A tryptophan lay among the helices of the binding site, its broad ring neighbored by both charged and hydrophobic side chains. It belonged to the target, a HEAT repeat domain-containing protein from Odoribacteraceae, and the binder was a nanobody.

Target sequence: MTTMENKEDILKKLGSEEIQLRQEALAAVKNEGDITIVPALLDILTTAKDHKTTEELVNLLADIKDNAFPQIVIDRIRTTTETIPKSRLLRLCWESALDFSPYIVLFAELTLQEDFIVALEASTAIENIHRIDEEKRTAAIRILKQGSPSEEKQFLIDNALHFLTNYTEED

Starting nanobody: EVQLQASGGGLVQAGGSLRLSCAASRSVSNILMEGWYRQAPGKQRELVASIAQSGNTYYPDSVKGRFAISRDNAENTVYLQMNSLKPEDTAVYYCNTYVAGEGLFWGQGTQVTVSS

Here is the predicted structure of the unmutated complex.
């Protein structure tokens, strides 16, 4: 049994226009649990044109338990410039049960600097973090306070600041 | 895809109360935020209440303590309870929902008129 050949077949089926083949591939990925396929899954997530494929991939990726997953997602966010692909990647940061707290400063920067939908996803990621290192909490607050957000984003900034300033370590 | 129906507006005397409803056409998962906005003649649309995915609510100072936003997932409906209404609250009220993976959806407006 060769993992590379199985992986290539899975990726080919995930790219298929035929829903049955995509469903077979998604089931195979769930059973294999191989973290090395994640970068290719993110490629498909960021380029997919249909809602059904994107929802299936988000659900699959959000269930990953390997602690290497957060960094892989974050690395992709840093190199993604388009609004919709970036918002899909950020959705993983709050849908996943894994720890994204190390990246809260990045989320604060994105909330302040990006278009509304990306900012909304990033602020949601902040508000879903359970444990926050004090230095990172302070840095995120400083970043959010320094900006001059558009009127449409002001409440996102206010909500994130409210969450961060009322945060306690037991949370 | 998601259609929002705002209702509950009307004419009310200052000091009175109204409850606005925003019903979604289907059950919606993965809501990032829901909000109520208002627009008075000649003014820009402004946010008056929001409820985030986390459950956090936000109100600008002009309505804080008088307005309350809530959600009933069983009815796919978001409410705005407006108390101690003032003539300055007169506006068309709009609801919206931001849905992950689907985008932003707006309801049609419902008129609220507060007489002195």
């Amino acid at each position: 049994m060769t993992t590379m050949e199985n992986k290539e077949d899975i990726l080919k089926k995930l790219g298929s226009e035929e829903i049955q083949l995509r469903q077979e591939a998604l089931a195979a990925v769930k059973n294999e649990g191989d973290i090395t396929i994640v970068p290719a899954l993110l490629d498909i997530l960021t380029t997919a044109k249909d809602h059904k494929t994107t929802e299936e991939l988000v659900n699959l990726l959000a269930d990953i338990k390997d602690n290497a997953f957060p960094q892989i997602v974050i690395d992709r966010i840093r190199t993604t410039t388009e609004t919709i692909p970036k918002s899909r990647l950020l959705r993983l940061c709050w849908e996943s049960a894994l720890d994204f707290s190390p990246y809260i400063v990045l989320f604060a920067e994105l909330t302040l600097q990006e278009d509304f939908i990306v900012a909304l996803e990033a602020s949601t990621a902040i508000e879903n973090i359970h444990r926050i290192d004090e230095e990172k909490r302070t840095a995120a607050i400083r970043i959010l306070k320094q900006g001059s957000p558009s009127e449409e984003k002001q409440f996102l900034i206010d909500n994130a600041l409210h969450f961060l300033t009322n945060y306690t370590e037991e949370d | 895809e998601v259609q929002l129906q705002a209702s509950g507006g009307g004419l009310v005397q200052a000091g009175g109360s109204l409850r606005l409803s925003c019903a979604a056409s289907r059950s919606v998962s993965n809501i990032l935020m829901e909000g109520w906005y208002r627009q008075a003649p000649g003014k820009q649309r402004e946010l008056v209440a929001s409820i985030a995915q986390s459950g956090n609510t936000y109100y600008p100072d002009s309505v804080k303590g008088r307005f309350a936003i809530s959600r009933d997932n069983a009815e796919n409906t978001v409410y705005l309870q407006m108390n101690s209404l003032k003539p300055e609250d007169t506006a068309v009220y709009y609801c919206n929902t931001y849905v992950a993976g689907e985008g932003l959806f707006w309801g049609q407006g419902t008129q609220v008129t507060v007489s002195s």

Every structure here was computed, as was every verdict on whether binding rose, fell or held; nothing was measured. Residues were numbered sequentially along each chain, without an antibody numbering scheme. Each variant was made from, and compared with, the working design, meaning the best one up to that point.

## Variant 1: CDR2 and CDR3

What p.Ser50Asn + p.Gln53Thr + p.Ala100Trp produced was much weaker predicted binding. In the starting binder, Ser50 grazed target Phe155, Gln53 lay against target Trp94 and Thr124 while hydrogen-bonding to Asn128, and Ala100 sat against target Arg91 and Trp94. The variant could not be placed reliably. A tryptophan may have been too bulky for the alanine's place, but no edit was tested alone.

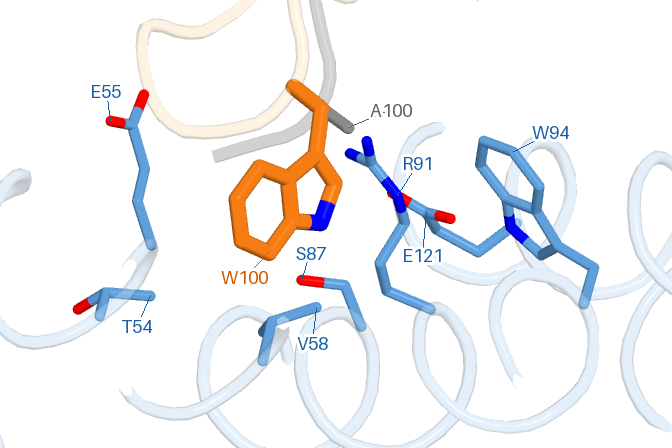
The p.Ala100Trp edit, old side chain in gray and new in orange, with target residues including Arg91, Trp94 and Glu121 in blue. Each close-up shows one of several predicted models, with close polar atoms joined by dashes; the text goes by what most predictions agree on, which may be fewer bonds.

## Variant 2: positions 58, 98 and 102

Predicted engagement of the target by the p.Tyr58His + p.Tyr98Ile + p.Glu102Ser variant waned sharply. Binder Tyr58 had rested on target Phe155 and Asp158, Tyr98 on the hydrophobic patch of target Phe116, Ile117 and Leu120, and Glu102 on target His51. All three side chains became smaller, and no dependable complex emerged to show which mattered.

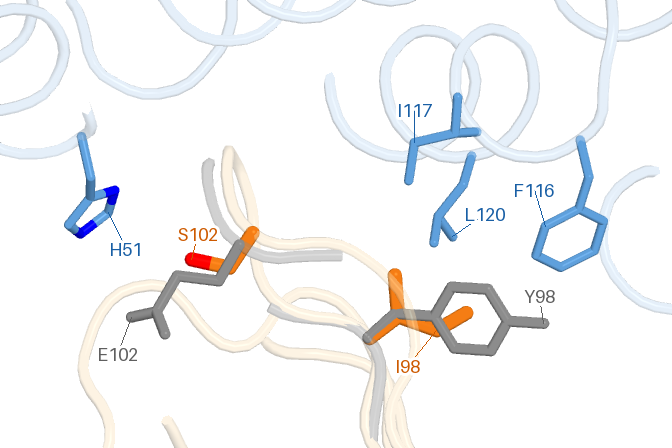
The p.Tyr98Ile and p.Glu102Ser edits laid onto the earlier pose, with target His51, Phe116, Ile117 and Leu120.

## Variant 3: position 52

The binder was modified through p.Ala52Leu, and its predicted affinity rose. In CDR2, alanine had only brushed target Glu127, whereas leucine reached target Phe155 and Asn159, probably burying more nonpolar surface. Binder Tyr98 gained a hydrogen bond to target Glu121, and binder Glu102 gained one to target His51, though it also came near the like-charged target Glu55. Binder Leu47 left target Phe155, and binder Gln53 and Ser54 lost their hydrogen bonds. This became the working design.

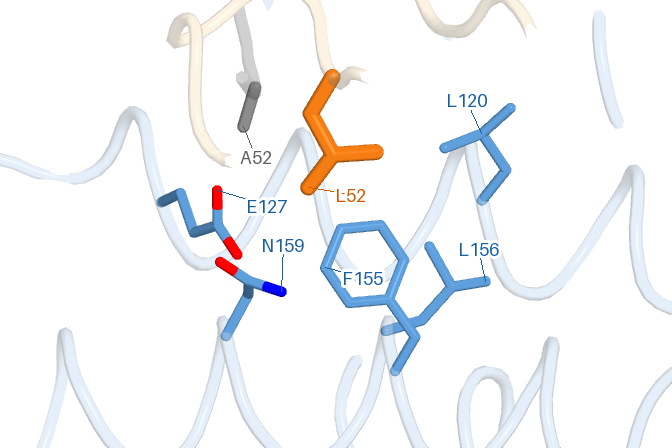
The p.Ala52Leu edit with target Glu127, Phe155 and Asn159.

## Variant 4: CDR1 and CDR3

When p.Met33Asp + p.Tyr98Lys + p.Gly103Tyr was made, predicted binding went down. Binder Met33 and Tyr98 had together covered target Phe116, Ile117 and Leu120, while Gly103 skimmed target Ile84. The nanobody adopted a different pose, in which none of the new residues held a steady contact. Burying charges against hydrophobic side chains is costly, which offered a plausible but untested explanation.

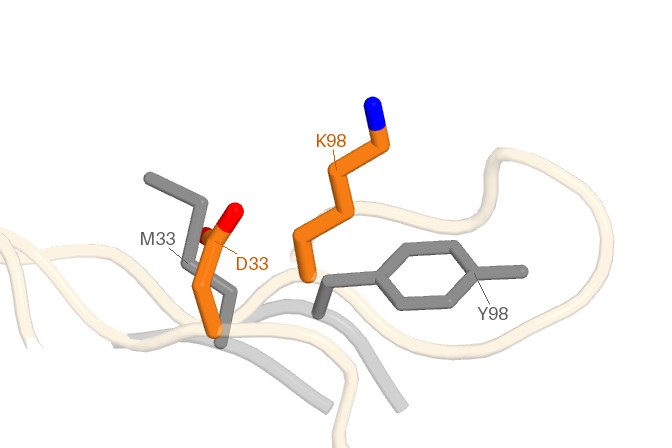
The p.Tyr98Lys and p.Met33Asp edits, with the old binder laid onto the new pose and no target residue near enough to draw.

## Variant 5: position 98

For p.Tyr98Leu, predicted affinity was essentially unaltered. This CDR3 tyrosine had contacted target Ile117, Leu120 and Glu121, hydrogen-bonding to the last. Leucine gave up that bond but lay against target Phe116, Ile117 and Leu120. Hydrophobic coverage therefore seemed able to stand in for the ring and its hydroxyl. The working design kept tyrosine.

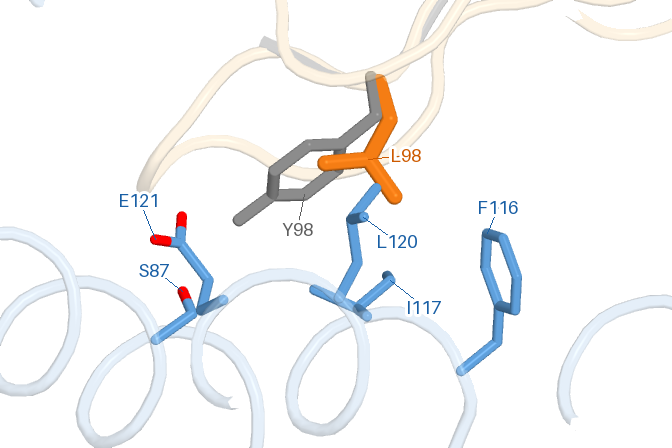
The p.Tyr98Leu edit with target Phe116, Ile117, Leu120 and Glu121.

## Variant 6: position 102

The binder bearing p.Glu102His was predicted to engage the target more tightly than the working design did. The CDR3 glutamate had hydrogen-bonded to target His51, but sat close to the negative charge of target Glu55. Histidine kept the His51 bond, formed another to Glu55 and touched target Thr54. Relief of charge repulsion was a likely reason for the gain, and the edit was carried forward.

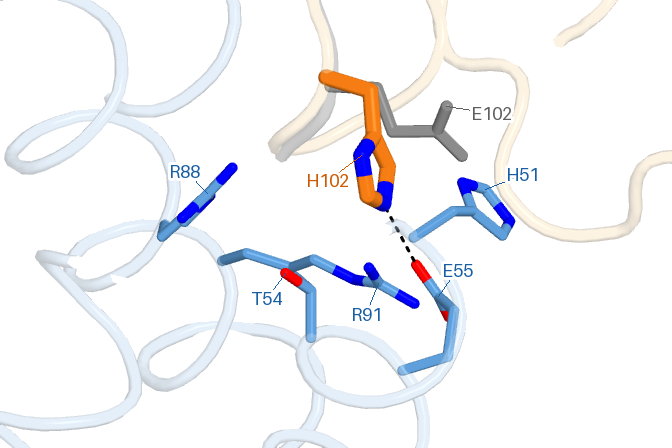
The p.Glu102His edit with target His51, Thr54 and Glu55.

## Variant 7: position 98

What p.Tyr98Asp yielded was far weaker predicted binding. Tyrosine had covered target Ile117 and Leu120 and bonded to Glu121; aspartate found no lasting partner, and the pose changed. A short, negative side chain presumably suited neither the hydrophobic patch nor the glutamate beside it. Since leucine had been tolerated, the lost hydrogen bond alone was unlikely to be the cause.

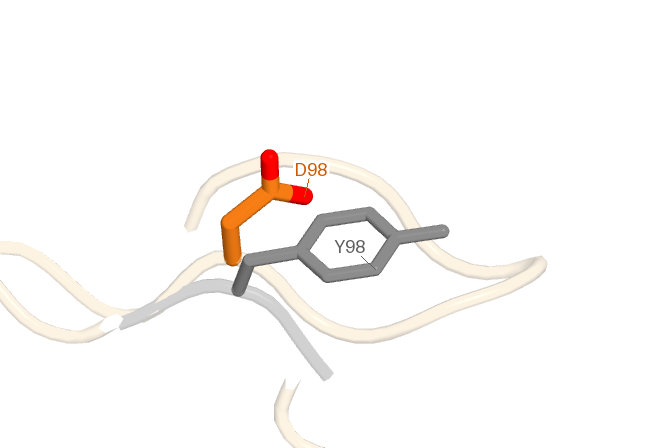
The p.Tyr98Asp edit, with the old binder laid onto the new pose and no target residue within drawing range.

## Variant 8: positions 30, 58 and 98

Modelled engagement of the target by the p.Asn30Trp + p.Tyr58Met + p.Tyr98Leu variant weakened. Binder Trp30 spread over target Arg91, Trp94 and Glu95, but lacked the asparagine's hydrogen bond to target Glu55. Binder Met58 stayed on target Phe155 without the tyrosine's bond to Glu151, and Leu98 covered the hydrophobic patch without bonding to target Glu121. Leu98 alone had been neutral earlier, so the other edits, or the accumulated loss of polar contacts, may have been responsible.

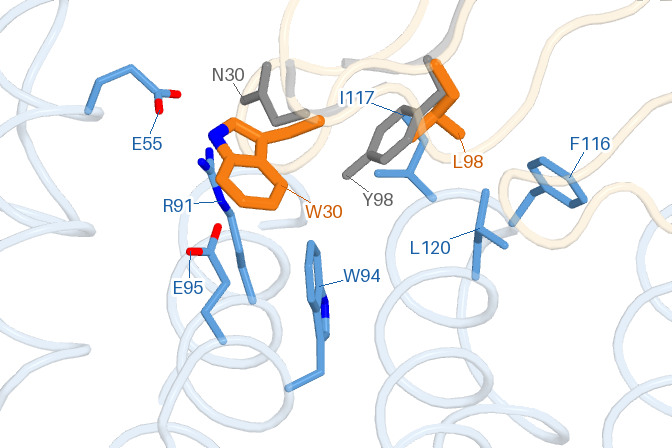
The p.Tyr98Leu and p.Asn30Trp edits with target Arg91, Trp94, Glu95, Phe116, Ile117 and Leu120.

## Variant 9: positions 30, 98 and 101

With the binder modified through p.Asn30Arg + p.Tyr98Met + p.Gly101Phe, its predicted affinity fell steeply. Binder Asn30 had bonded to target Glu55, Tyr98 to target Glu121, and the backbone of Gly101 to target Arg88 and Glu121. No trustworthy pose was found for the variant. A backbone lying so close to the target may have left little room for a phenyl ring, although the other edits could also have contributed.

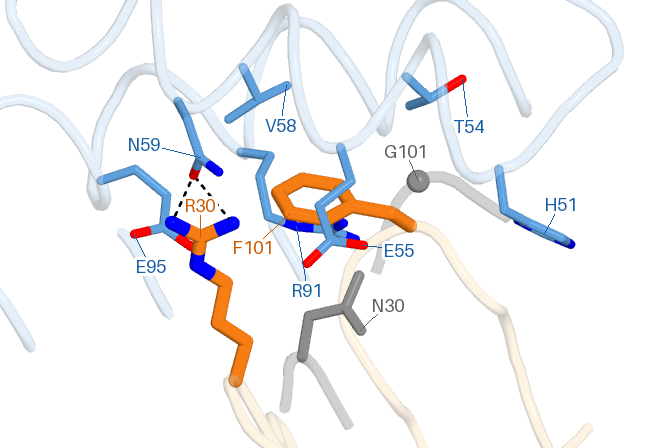
The p.Gly101Phe and p.Asn30Arg edits with target Thr54, Glu55, Val58, Arg91 and Glu95.

## Variant 10: positions 52 and 101

When p.Leu52Tyr + p.Gly101Ala was introduced, predicted binding stayed about where it was. Like leucine, binder Tyr52 lay on target Phe155 and Leu156, but it traded Asn159 for Leu120. Binder Ala101 kept the backbone bond to target Arg88, lost the one to Glu121 and touched Arg91. Both edits appeared tolerable, unless their effects cancelled, and neither was kept.

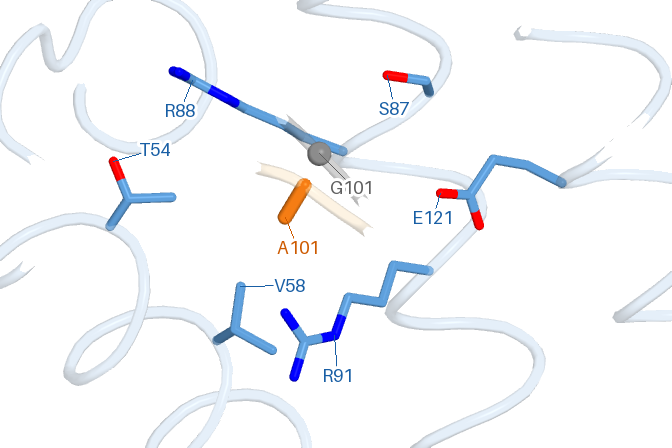
The p.Gly101Ala edit with target Arg88, Arg91 and Glu121.

## Variant 11: CDR1 and CDR2

For p.Asn30Glu + p.Leu52Phe + p.Tyr58Asp, predicted affinity was severely compromised, and the complex could not be modelled with confidence. Binder Asn30 and Tyr58 had hydrogen-bonded to target Glu55 and Glu151, respectively, so the edits put acids where they would have faced other acids. Repulsion seemed a likelier cause than the new ring at position 52, near target Phe155, where tyrosine had been accommodated.

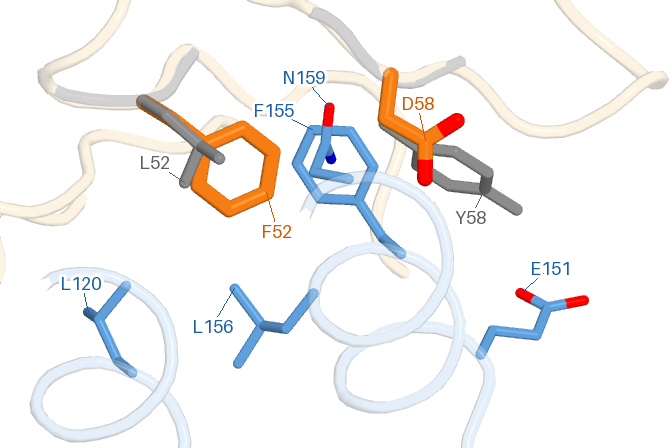
The p.Leu52Phe and p.Tyr58Asp edits laid onto the earlier pose, with target Glu151, Phe155, Leu156 and Asn159.

## Variant 12: positions 30 and 58

The binder bearing p.Asn30His + p.Tyr58Asn was expected to hold the target more tightly than the working design did. At CDR1 position 30, the hydrogen bond to target Glu55 gave way to bonds with target Arg91 and Glu95, a plausible fit for a ring that can both donate and accept them. Binder Asn58 stayed against target Phe155 but lost the bond to Glu151. The credit could not be divided, and both edits entered the working design.

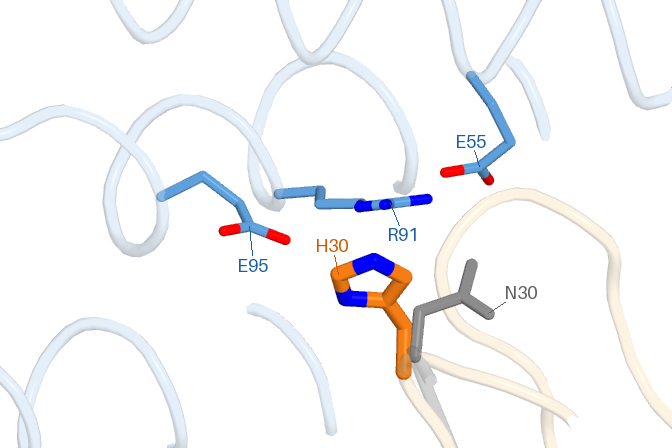
The p.Asn30His edit with target Glu55, Arg91 and Glu95.

## Variant 13: positions 26 and 101

What p.Arg26Leu + p.Gly101Leu gave was a large drop in predicted binding. Binder Arg26 had scarcely reached target His51, and Leu26 made no steady contact. Binder Leu101 pressed against target Thr54, Glu55, Val58, Arg88 and Arg91, but the glycine's backbone bonds to Arg88 and Glu121 vanished, as did the bond from binder Ala100 to target Arg91. The leucine may have pushed CDR3 out of place, though it was not tested alone. Touching more residues did not ensure a better design.

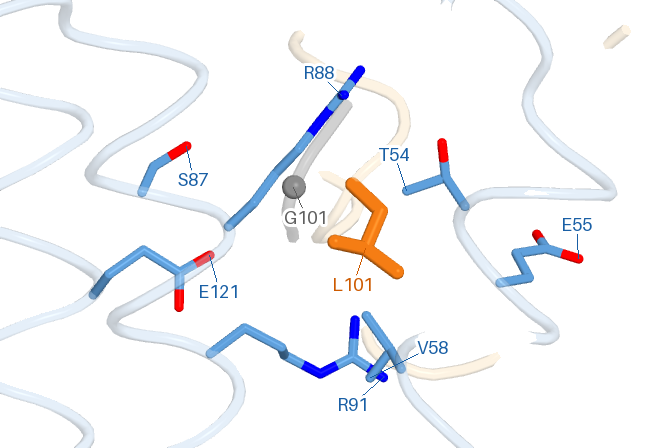
The p.Gly101Leu edit with target Thr54, Glu55, Val58, Arg88, Arg91 and Glu121.

## Variant 14: position 54

Predicted engagement of the target by the p.Ser54Asn variant persisted almost unchanged. The CDR2 serine had no stable partner, and asparagine only just reached target Glu127. Elsewhere a few contacts slipped, including the bond from binder His30 to target Glu95. The edit was not kept at this step.

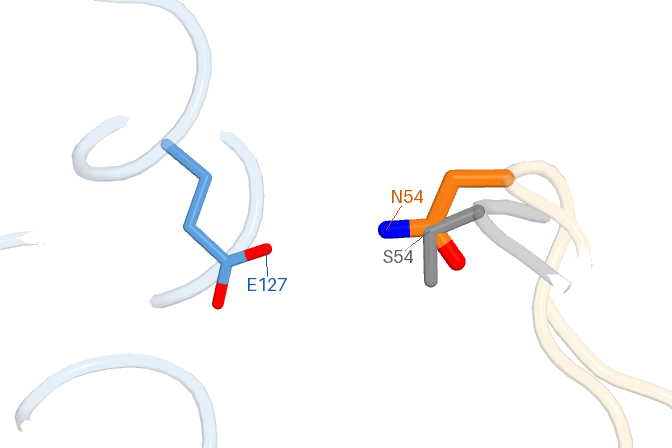
The p.Ser54Asn edit with target Glu127.

## Variant 15: position 53

The binder was altered through p.Gln53Arg, and its computed affinity held steady. The CDR2 glutamine had by then lost steady contact, whereas arginine lay against target Trp94, as positive side chains often do against aromatic rings. Meanwhile binder His30 exchanged its bonds to target Arg91 and Glu95 for one to Glu55. No net benefit appeared, and the working design stood.

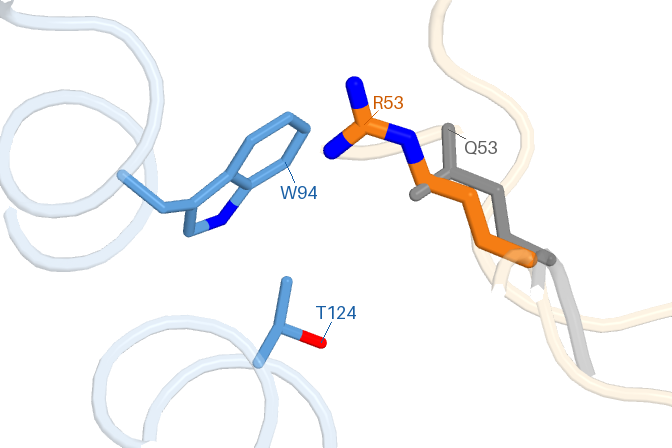
The p.Gln53Arg edit with target Trp94 and Thr124.

## Variant 16: position 30

When p.His30Phe was made, predicted binding stayed roughly level. Histidine's hydrogen bonds to target Arg91 and Glu95 were replaced by packing against Arg91, Trp94 and Glu95. Those bonds thus seemed replaceable by the broader contact of a nonpolar ring. Histidine was retained.

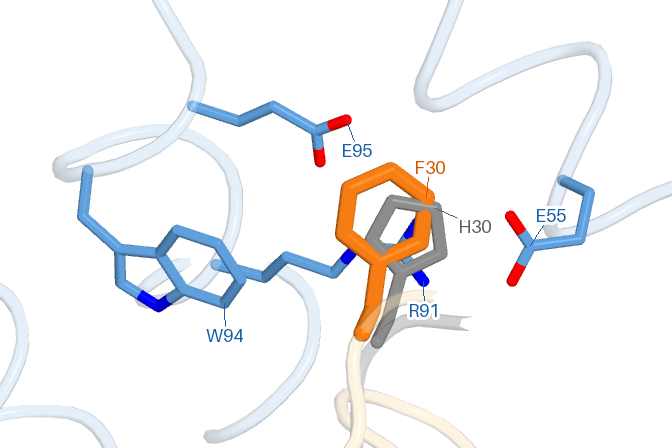
The p.His30Phe edit with target Arg91, Trp94 and Glu95.

## Variant 17: positions 32 and 104

For p.Leu32Val + p.Leu104Ile, predicted affinity was much the same. Binder Val32 met target Trp94, Leu120 and Thr124 just as leucine had, and binder Ile104 still touched target Ile117. These contacts apparently accepted more than one branched hydrophobic shape. Neither edit was adopted.

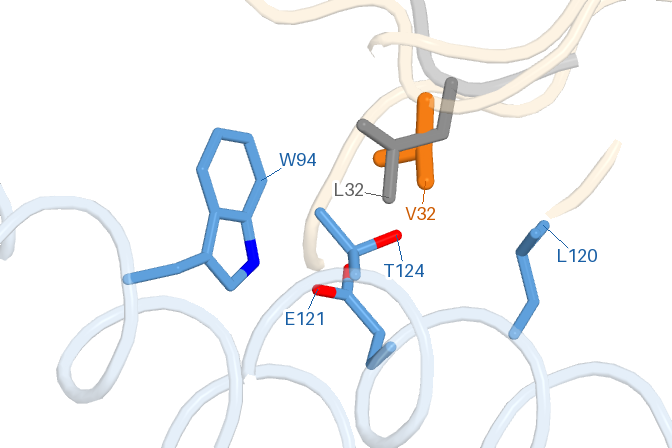
The p.Leu32Val edit with target Trp94, Leu120 and Thr124.

## Variant 18: positions 53, 54 and 102

The binder bearing p.Gln53Arg + p.Ser54Asn + p.His102Gly was predicted to engage the target more tightly than the working design did. Where their predecessors had lacked steady contacts, binder Arg53 lay on target Trp94 and Asn54 hydrogen-bonded to target Glu127. Binder Gly102 surrendered the histidine's bonds to target His51 and Glu55 and only skimmed target Ile84, Ser87, Ile117 and Glu121. Binder Tyr98 also lost its bond to target Glu121.

The CDR2 edits had each been neutral alone, so the gain came from glycine or from the combination. Perhaps a more flexible CDR3 let the binder settle differently, but the contacts did not establish this. All three edits were kept.

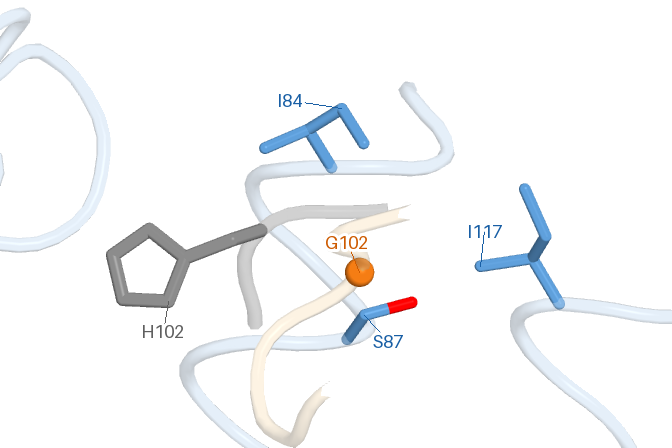
The p.His102Gly edit, with the old binder laid onto the new pose, beside target Ile84, Ser87 and Ile117.

## The resulting design

Variant 18 was the best design overall, with a confidently modelled interface and much stronger predicted binding than the start. Its net edits were p.Asn30His + p.Ala52Leu + p.Gln53Arg + p.Ser54Asn + p.Tyr58Asn + p.Glu102Gly.

Final nanobody: EVQLQASGGGLVQAGGSLRLSCAASRSVSHILMEGWYRQAPGKQRELVASILRNGNTNYPDSVKGRFAISRDNAENTVYLQMNSLKPEDTAVYYCNTYVAGGGLFWGQGTQVTVSS

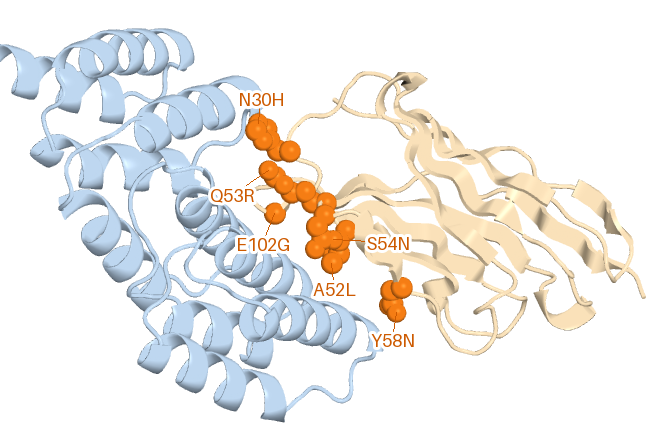
The whole final complex, target in pale blue and binder in pale orange, with side chains that differ from the start as orange spheres.

## What the target asked of a binder

The predictions favored hydrophobic cover for target Trp94, Phe116, Ile117 and Leu120, supplied by binder Leu32 (or valine), Met33, Tyr98 (or leucine) and Ala100. They also favored a hydrophobic side chain larger than alanine at binder position 52, against target Phe155. Around this core they accepted histidine or phenylalanine at position 30, near target Glu95. The best design added Arg53 against target Trp94, Asn58 against target Phe155, and hydrogen bonds from binder Tyr37, Asn54 and Asn56 to target Glu152, Glu127 and Asn159, respectively.

In CDR3, the predictions favored a small residue at position 101, with its backbone free to bond to the target, and histidine or, alongside Arg53 and Asn54, glycine at position 102. They argued most directly against aspartate at position 98 and glutamate at 102. Less certainly, because the edits came in groups, they disfavored bulk at positions 100 and 101, other charges on the hydrophobic patch, and acids at positions 30 and 58 facing the target's glutamates.